# Designing a minibinder for glucose-1-phosphate thymidylyltransferase

The target is glucose-1-phosphate thymidylyltransferase from Gammaproteobacteria.

Target sequence: MILAAGRGERLRPLTDTTPKPLLKAGEKRLIEYHLFNLAQAGFEEVVINVAWLGQQIMSALGDGSKYNLKIIYSNERNQMLETGGGIYHALPLLGEAPFLVVNADVWTDYPLAKLYDFPLEDKAHLVLVNNPGHHALGDFALDSGRLVESGDKLLTYSGLGVYSSEFFVNYQPGKYPLAPMIKAYIVENQISGELFSGQWADIGTRQRLNDLNVFLSHI

Starting minibinder: MSEEEREEKAKEVQEELSKIPGMTAEVEAEGDGLHLKIEYSENPDDPDLYMNKRVKSYEELIRDLKRQVKYLKHNGGNPEVVKEFEEIVEKLE

Modelled complex:
Amino acid sequence: MILAAGRGERLRPLTDTTPKPLLKAGEKRLIEYHLFNLAQAGFEEVVINVAWLGQQIMSALGDGSKYNLKIIYSNERNQMLETGGGIYHALPLLGEAPFLVVNADVWTDYPLAKLYDFPLEDKAHLVLVNNPGHHALGDFALDSGRLVESGDKLLTYSGLGVYSSEFFVNYQPGKYPLAPMIKAYIVENQISGELFSGQWADIGTRQRLNDLNVFLSHI
Amino acid sequence: MSEEEREEKAKEVQEELSKIPGMTAEVEAEGDGLHLKIEYSENPDDPDLYMNKRVKSYEELIRDLKRQVKYLKHNGGNPEVVKEFEEIVEKLE
Repeated sequence: MILAAGRGERLRPLTDTTPKPLLKAGEKRLIEYHLFNLAQAGFEEVVINVAWLGQQIMSALGDGSKYNLKIIYSNERNQMLETGGGIYHALPLLGEAPFLVVNADVWTDYPLAKLYDFPLEDKAHLVLVNNPGHHALGDFALDSGRLVESGDKLLTYSGLGVYSSEFFVNYQPGKYPLAPMIKAYIVENQISGELFSGQWADIGTRQRLNDLNVFLSHI
Repeated sequence: MSEEEREEKAKEVQEELSKIPGMTAEVEAEGDGLHLKIEYSENPDDPDLYMNKRVKSYEELIRDLKRQVKYLKHNGGNPEVVKEFEEIVEKLE
């Protein structure tokens, strides 16, 4: 699943007329990096949730054939479901097997093939990164492949994770964030994870989009 | 399944789904498979359900329609529409 329902508030006025996933960085739109990387990793089908300017996303990406993918849309319309609510809303499209979640706001060179048919034994497996300057506190601690409640250093959740359908079994339709759900399962020792030390950026501002364009011009 | 059989099935699916109030369906035989475009809206401004997908077989098409029935039901879709959609998909199976 690609999470593409965000408003892009910090990229206004640019995102008033163009949804953030369709903003260009280098030769591609932001979401297209994920589409190409998913296809190359062997994924055949992707669910994309949409809300703000969702019609533009659905029209631009079509059926996914130009990416060698099959795209299924979860149209949230004008609902503000947040990440947890948005994944729950899409569950019937995702099926009962473990599924990869990718945040469309992220650019990364993480090898998605490592997460293809991932042998998930926990509620989720999360990819963490070193803290960027704008998120110095981090999200979660990692100890020997396990997410833990506390440690000397918190790391940043990359927006890449494999989730079990069982992760959502006790939830209902509505608006709720994902992070509190992850924390609840960490308390129960049910989240595995890894540290990725390669390239990663969360494209939340115009400055960070510009920095990504400069980076892509040199590779 | 022959090209003629795929064309006949595509037409049947399109006609049956188009009976559902607020649903627009376009179904075509395409190469060795089918192309499915479905839009359902209770309100005309933005679709409650949108599908634009190429499938390799009639079995895959029916499976994907069942997923869309489940999606619409899961998200509080109109019970009368959900029931009609489910009954049509069962008839087409």

All structures and binding outcomes here are computer predictions, not measurements.

## The margins of the interface

The first variant, H35K/N43D, is predicted to bind much worse than the starting design. Binder H35, on the second strand, grazes target D63, whereas the lysine finds no steady partner. In a nearby loop, binder N43 has no lasting contact, and the aspartate only brushes target R77. Such faint contacts do not explain the drop, and the starting design remains the current lead.

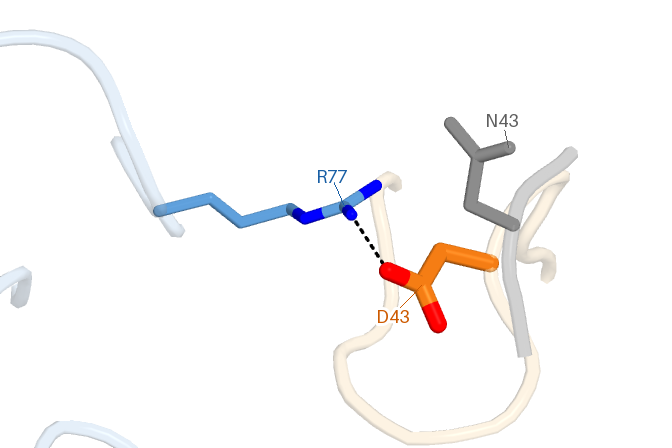
N43D beside target R77, with the old side chain gray, the new one orange and target residues blue. Only one of the repeated predictions is pictured each time, with dashes for its possible hydrogen bonds; the text follows the consensus of the predictions, so the two can differ.

L49M is expected to enhance affinity and becomes the current lead. Neither side chain at this position on the binder's third strand touches the target steadily, but binder D45 gains a backbone hydrogen bond to target Q55. The flexible methionine may act indirectly, by letting the preceding loop settle differently.

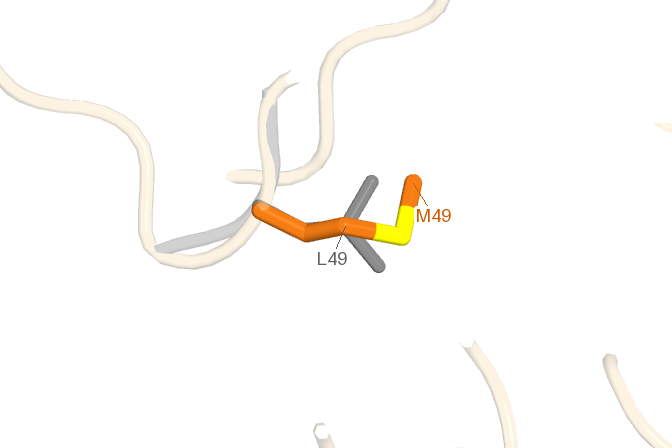
L49M, with no target residue close enough to be drawn.

For K70R, on the binder's second helix, the predicted effect is strongly negative. Lysine and arginine are both positively charged, and both only skim target P92, so the contacts offer no explanation. The current lead keeps its lysine.

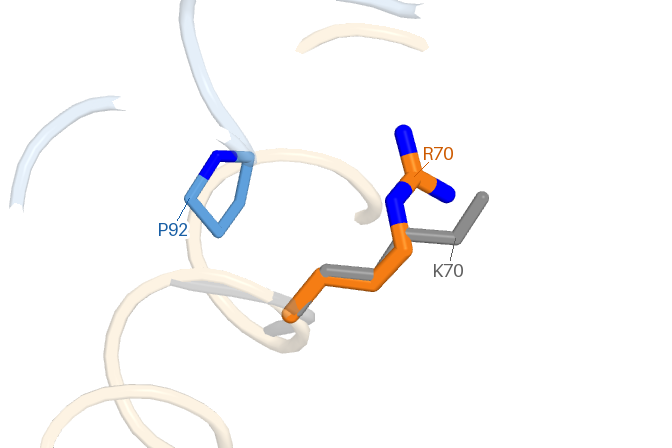
Binder K70R next to target P92.

H35N is expected to be a much weaker binder and is set aside. The light touch on target D63 disappears, and other contacts shift. Binder K53 gives up its salt bridge with target E45 to binder R63, which also comes near the like-charged target K70. Binder N52 leaves target D63, and the bond to target Q55 is lost. Both replacements of H35 accompany large predicted losses, suggesting that it helps position the residues that face the target.

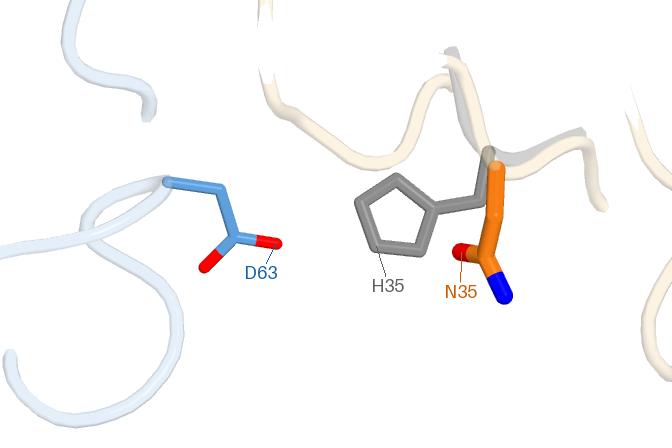
H35N near target D63.

## The binder's third strand

With D48N/N52L, the design is far less likely to bind, by the model. In the current lead, binder D48 forms a salt bridge with target R77, and binder N52 rests against target D63. The changes remove the charge from that bridge and put a nonpolar side chain beside an acid. Either could matter, but the model cannot place this variant reliably, so its contacts are unknown.

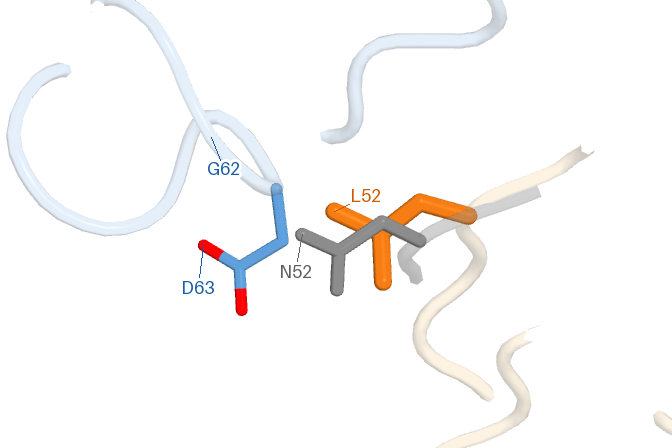
N52L with target G62 and D63, the variant laid onto the earlier design's pose.

D48H/Y50G is also expected to reduce affinity sharply. The ring of binder Y50 normally lies against target M58 and Y73, a hydrophobic contact that glycine cannot supply. Glycine also tends to destabilize strands, and histidine lacks the negative charge that suits target R77. No dependable binding arrangement emerges.

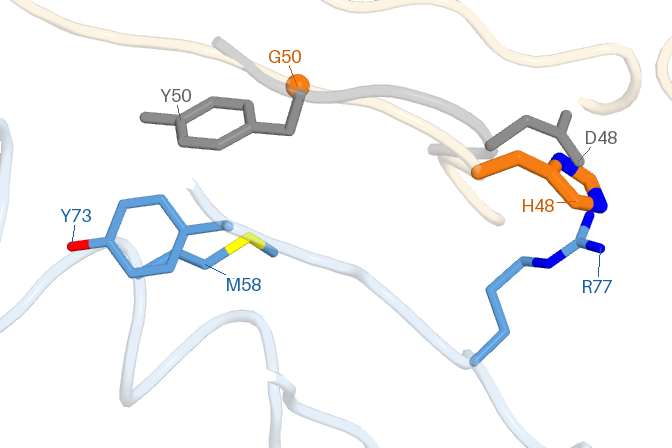
Y50G and D48H with target M58, Y73 and R77, the variant laid onto the earlier design's pose.

The predicted effect of D48S/Y50K is again strongly negative, and the binder's placement is uncertain. Serine cannot form the salt bridge with target R77, while lysine offers target M58 and Y73 a charged chain in place of a ring. None of these three variants is kept. All remove the acid at binder position 48, but always alongside another change, so its own contribution remains unresolved.

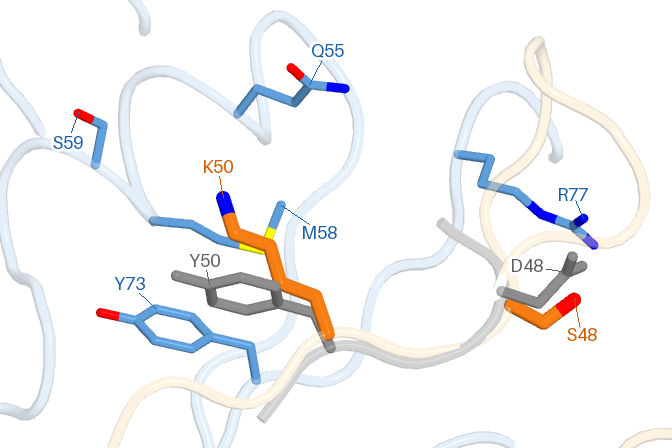
Y50K and D48S with target M58, Y73 and R77, the variant laid onto the earlier design's pose.

## Around target H89

Y71E is predicted to bind far worse than the current lead. Binder Y71, on the second helix, hydrogen-bonds to target S74, H89 and the backbone of target N75, while nestling against target S74, H89 and L93. Glutamate can accept hydrogen bonds, but it lacks the ring and would bring a charge into a partly hydrophobic site. The model finds no convincing fit.

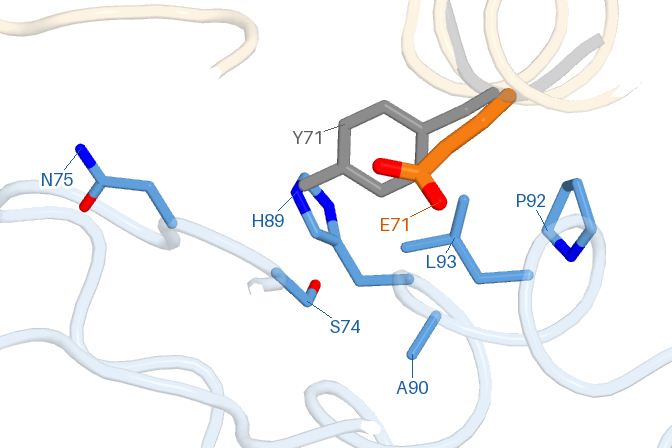
Y71E among target S74, N75, H89 and L93, the variant laid onto the earlier design's pose.

D46S/Y71K likewise makes for a much weaker predicted binder with no trustworthy placement. Besides the tyrosine, it removes binder D46, a loop residue that hydrogen-bonds to target N75 and leans on target R77. That loss may contribute, but neither charge fares well at position 71, which suggests a need for tyrosine's mix of ring and hydroxyl. The current lead retains both residues.

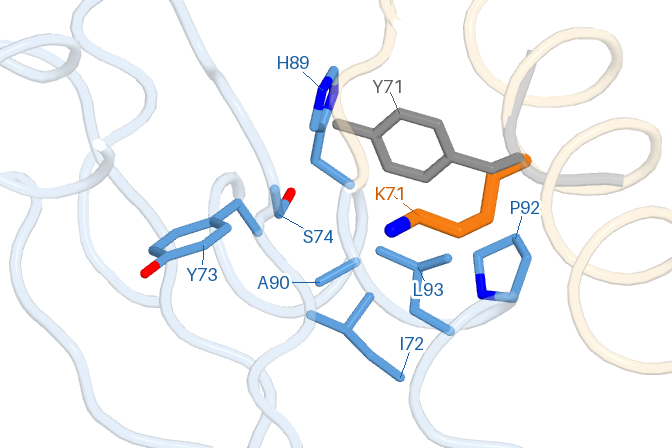
Y71K among target S74, H89 and L93, the variant laid onto the earlier design's pose.

## Across from target E45 and D63

N52Y/K53R is expected to reduce affinity and is not carried forward. The tyrosine makes only glancing contact with target D63, where the asparagine sat snugly. Binder K53 pairs with target E45 and lies along target K70, whereas the arginine loses that salt bridge and sits against target D63 and K70, close to the latter's positive charge. The binder's loop also rearranges: S41, N43 and P44 gain hydrogen bonds to target R77, while D45 and D46 lose their contacts. The predicted loss cannot be assigned to either change alone.

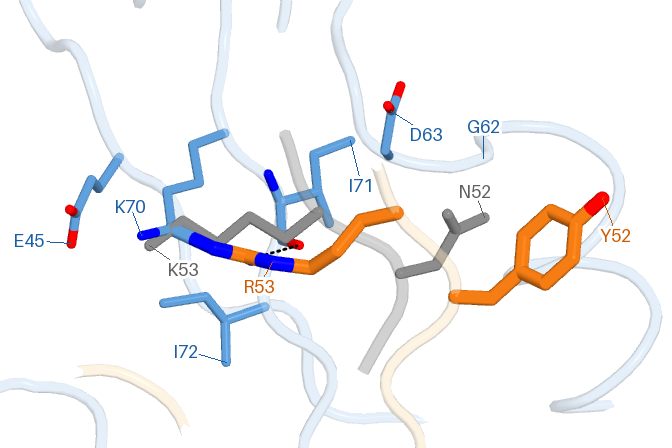
K53R and N52Y near target E45, D63 and K70.

D45Q/R67M is less likely to bind, by the model, and the current lead stands. The glutamine preserves the bond to target Q55, as a backbone contact allows. Binder R67, on the second helix, forms a salt bridge with target E45 and a hydrogen bond to the backbone of target L93. Methionine trades these for hydrophobic contact with target I72 and L93, and binder E60 replaces D64 as the acid close to target E45. The lost polar bonds are a plausible cause, though the glutamine may play a part.

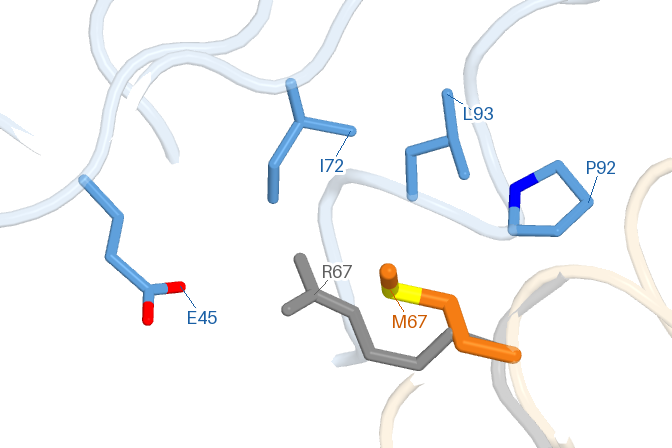
R67M beside target E45, I72 and L93.

R67Y on its own is predicted to bind much worse, and the model cannot settle on a position for it. Like methionine, tyrosine has no positive charge to offer target E45, and its rigid ring may be harder to accommodate. Both variants point to the value of the arginine, which stays.

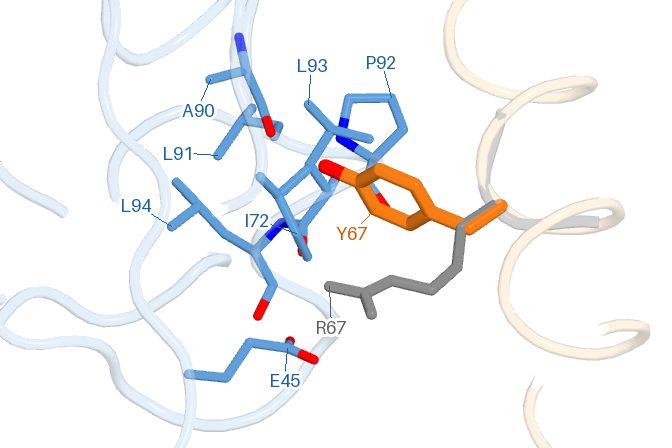
R67Y near target E45, I72 and L93, the variant laid onto the earlier design's pose.

For N52W, the model expects a large fall in affinity. Tryptophan reaches target G62 as well as D63, but binder R54 no longer lies against D63, and the bond to target Q55 is gone. The bulky ring may push neighboring contacts out of place. Every larger side chain tried here belongs to a weaker predicted binder, and N52 is retained.

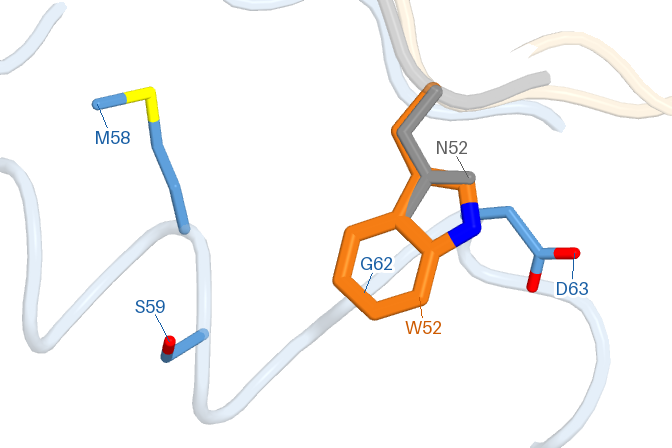
N52W against target G62 and D63.

## The loop by target N75 and the region by target K70

P47F is expected to be a far weaker binder and is dropped. The backbone of binder P47 hydrogen-bonds to target N75. Phenylalanine loses this bond and merely brushes target N75 and R77, while binder R54 loses its close fit against target D63. Proline's restricted backbone probably holds the loop in a shape suited to the bond.

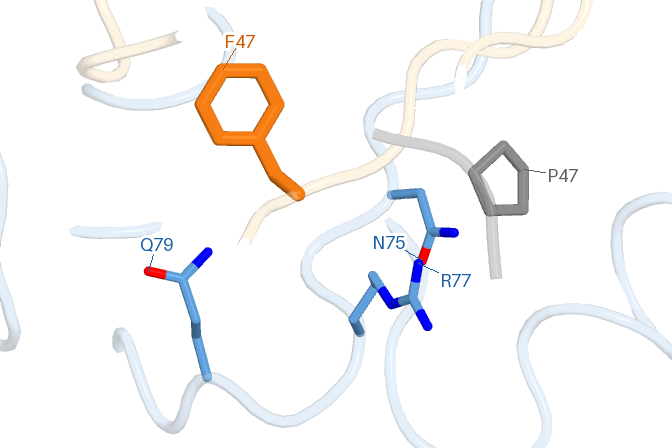
P47F near target N75 and R77, the old binder laid onto the new pose.

K53V/K70R is predicted to bind better and becomes the current lead. Valine, which suits a strand, gives up the salt bridge with target E45 but still touches target K70, now without a competing positive charge. Binder D64 gains a salt bridge to that lysine, and binder K56 no longer crowds it, although binder R67 comes closer. The new arginine still only skims target P92. Since K70R alone has a strongly negative predicted effect, K53V probably drives the gain, either by itself or through the pairing.

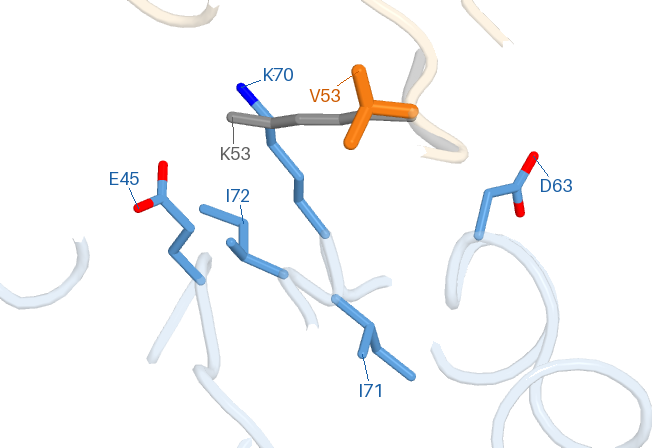
K53V with target E45, D63 and K70.

## What this target wants from a binder

The best design carries L49M/K53V/K70R and is predicted to bind far better than the starting one.

Final sequence: MSEEEREEKAKEVQEELSKIPGMTAEVEAEGDGLHLKIEYSENPDDPDMYMNVRVKSYEELIRDLKRQVRYLKHNGGNPEVVKEFEEIVEKLE

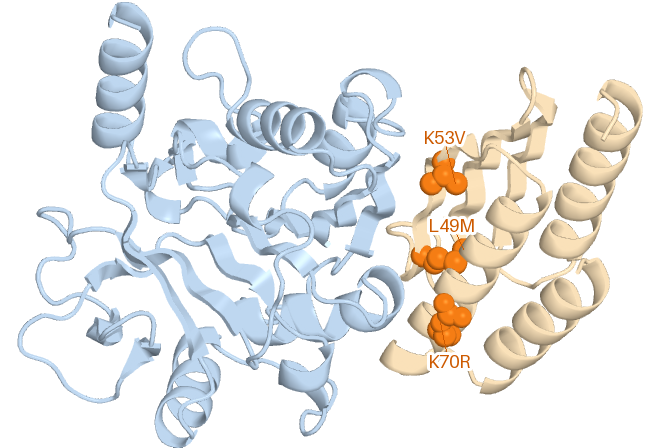
The whole final complex, with the target pale blue, the binder pale orange and side chains that differ from the start as orange spheres.

On the binder's second helix, the predictions favor tyrosine at 71 for target S74, H89 and L93, and arginine at 67 for target E45 and the L93 backbone. Binder E60 and D64 pair with target K70, while binder H74 and N75 cover the area around target H89, though these four are never varied.

In the binder's loop and third strand, the predictions favor proline at 47 for target N75 and a small polar residue at 52, beside the salt bridge from binder R54 to target D63. Methionine at 49 and histidine at 35 seem to help indirectly. Evidence from paired changes also supports acids at 46 and 48 near target R77, an aromatic ring at 50 against target M58 and Y73, and valine at 53 beside target K70.

The predictions argue against charge at binder position 71, bulk at 52, losing the positive charge at 67, and introducing K70R without K53V.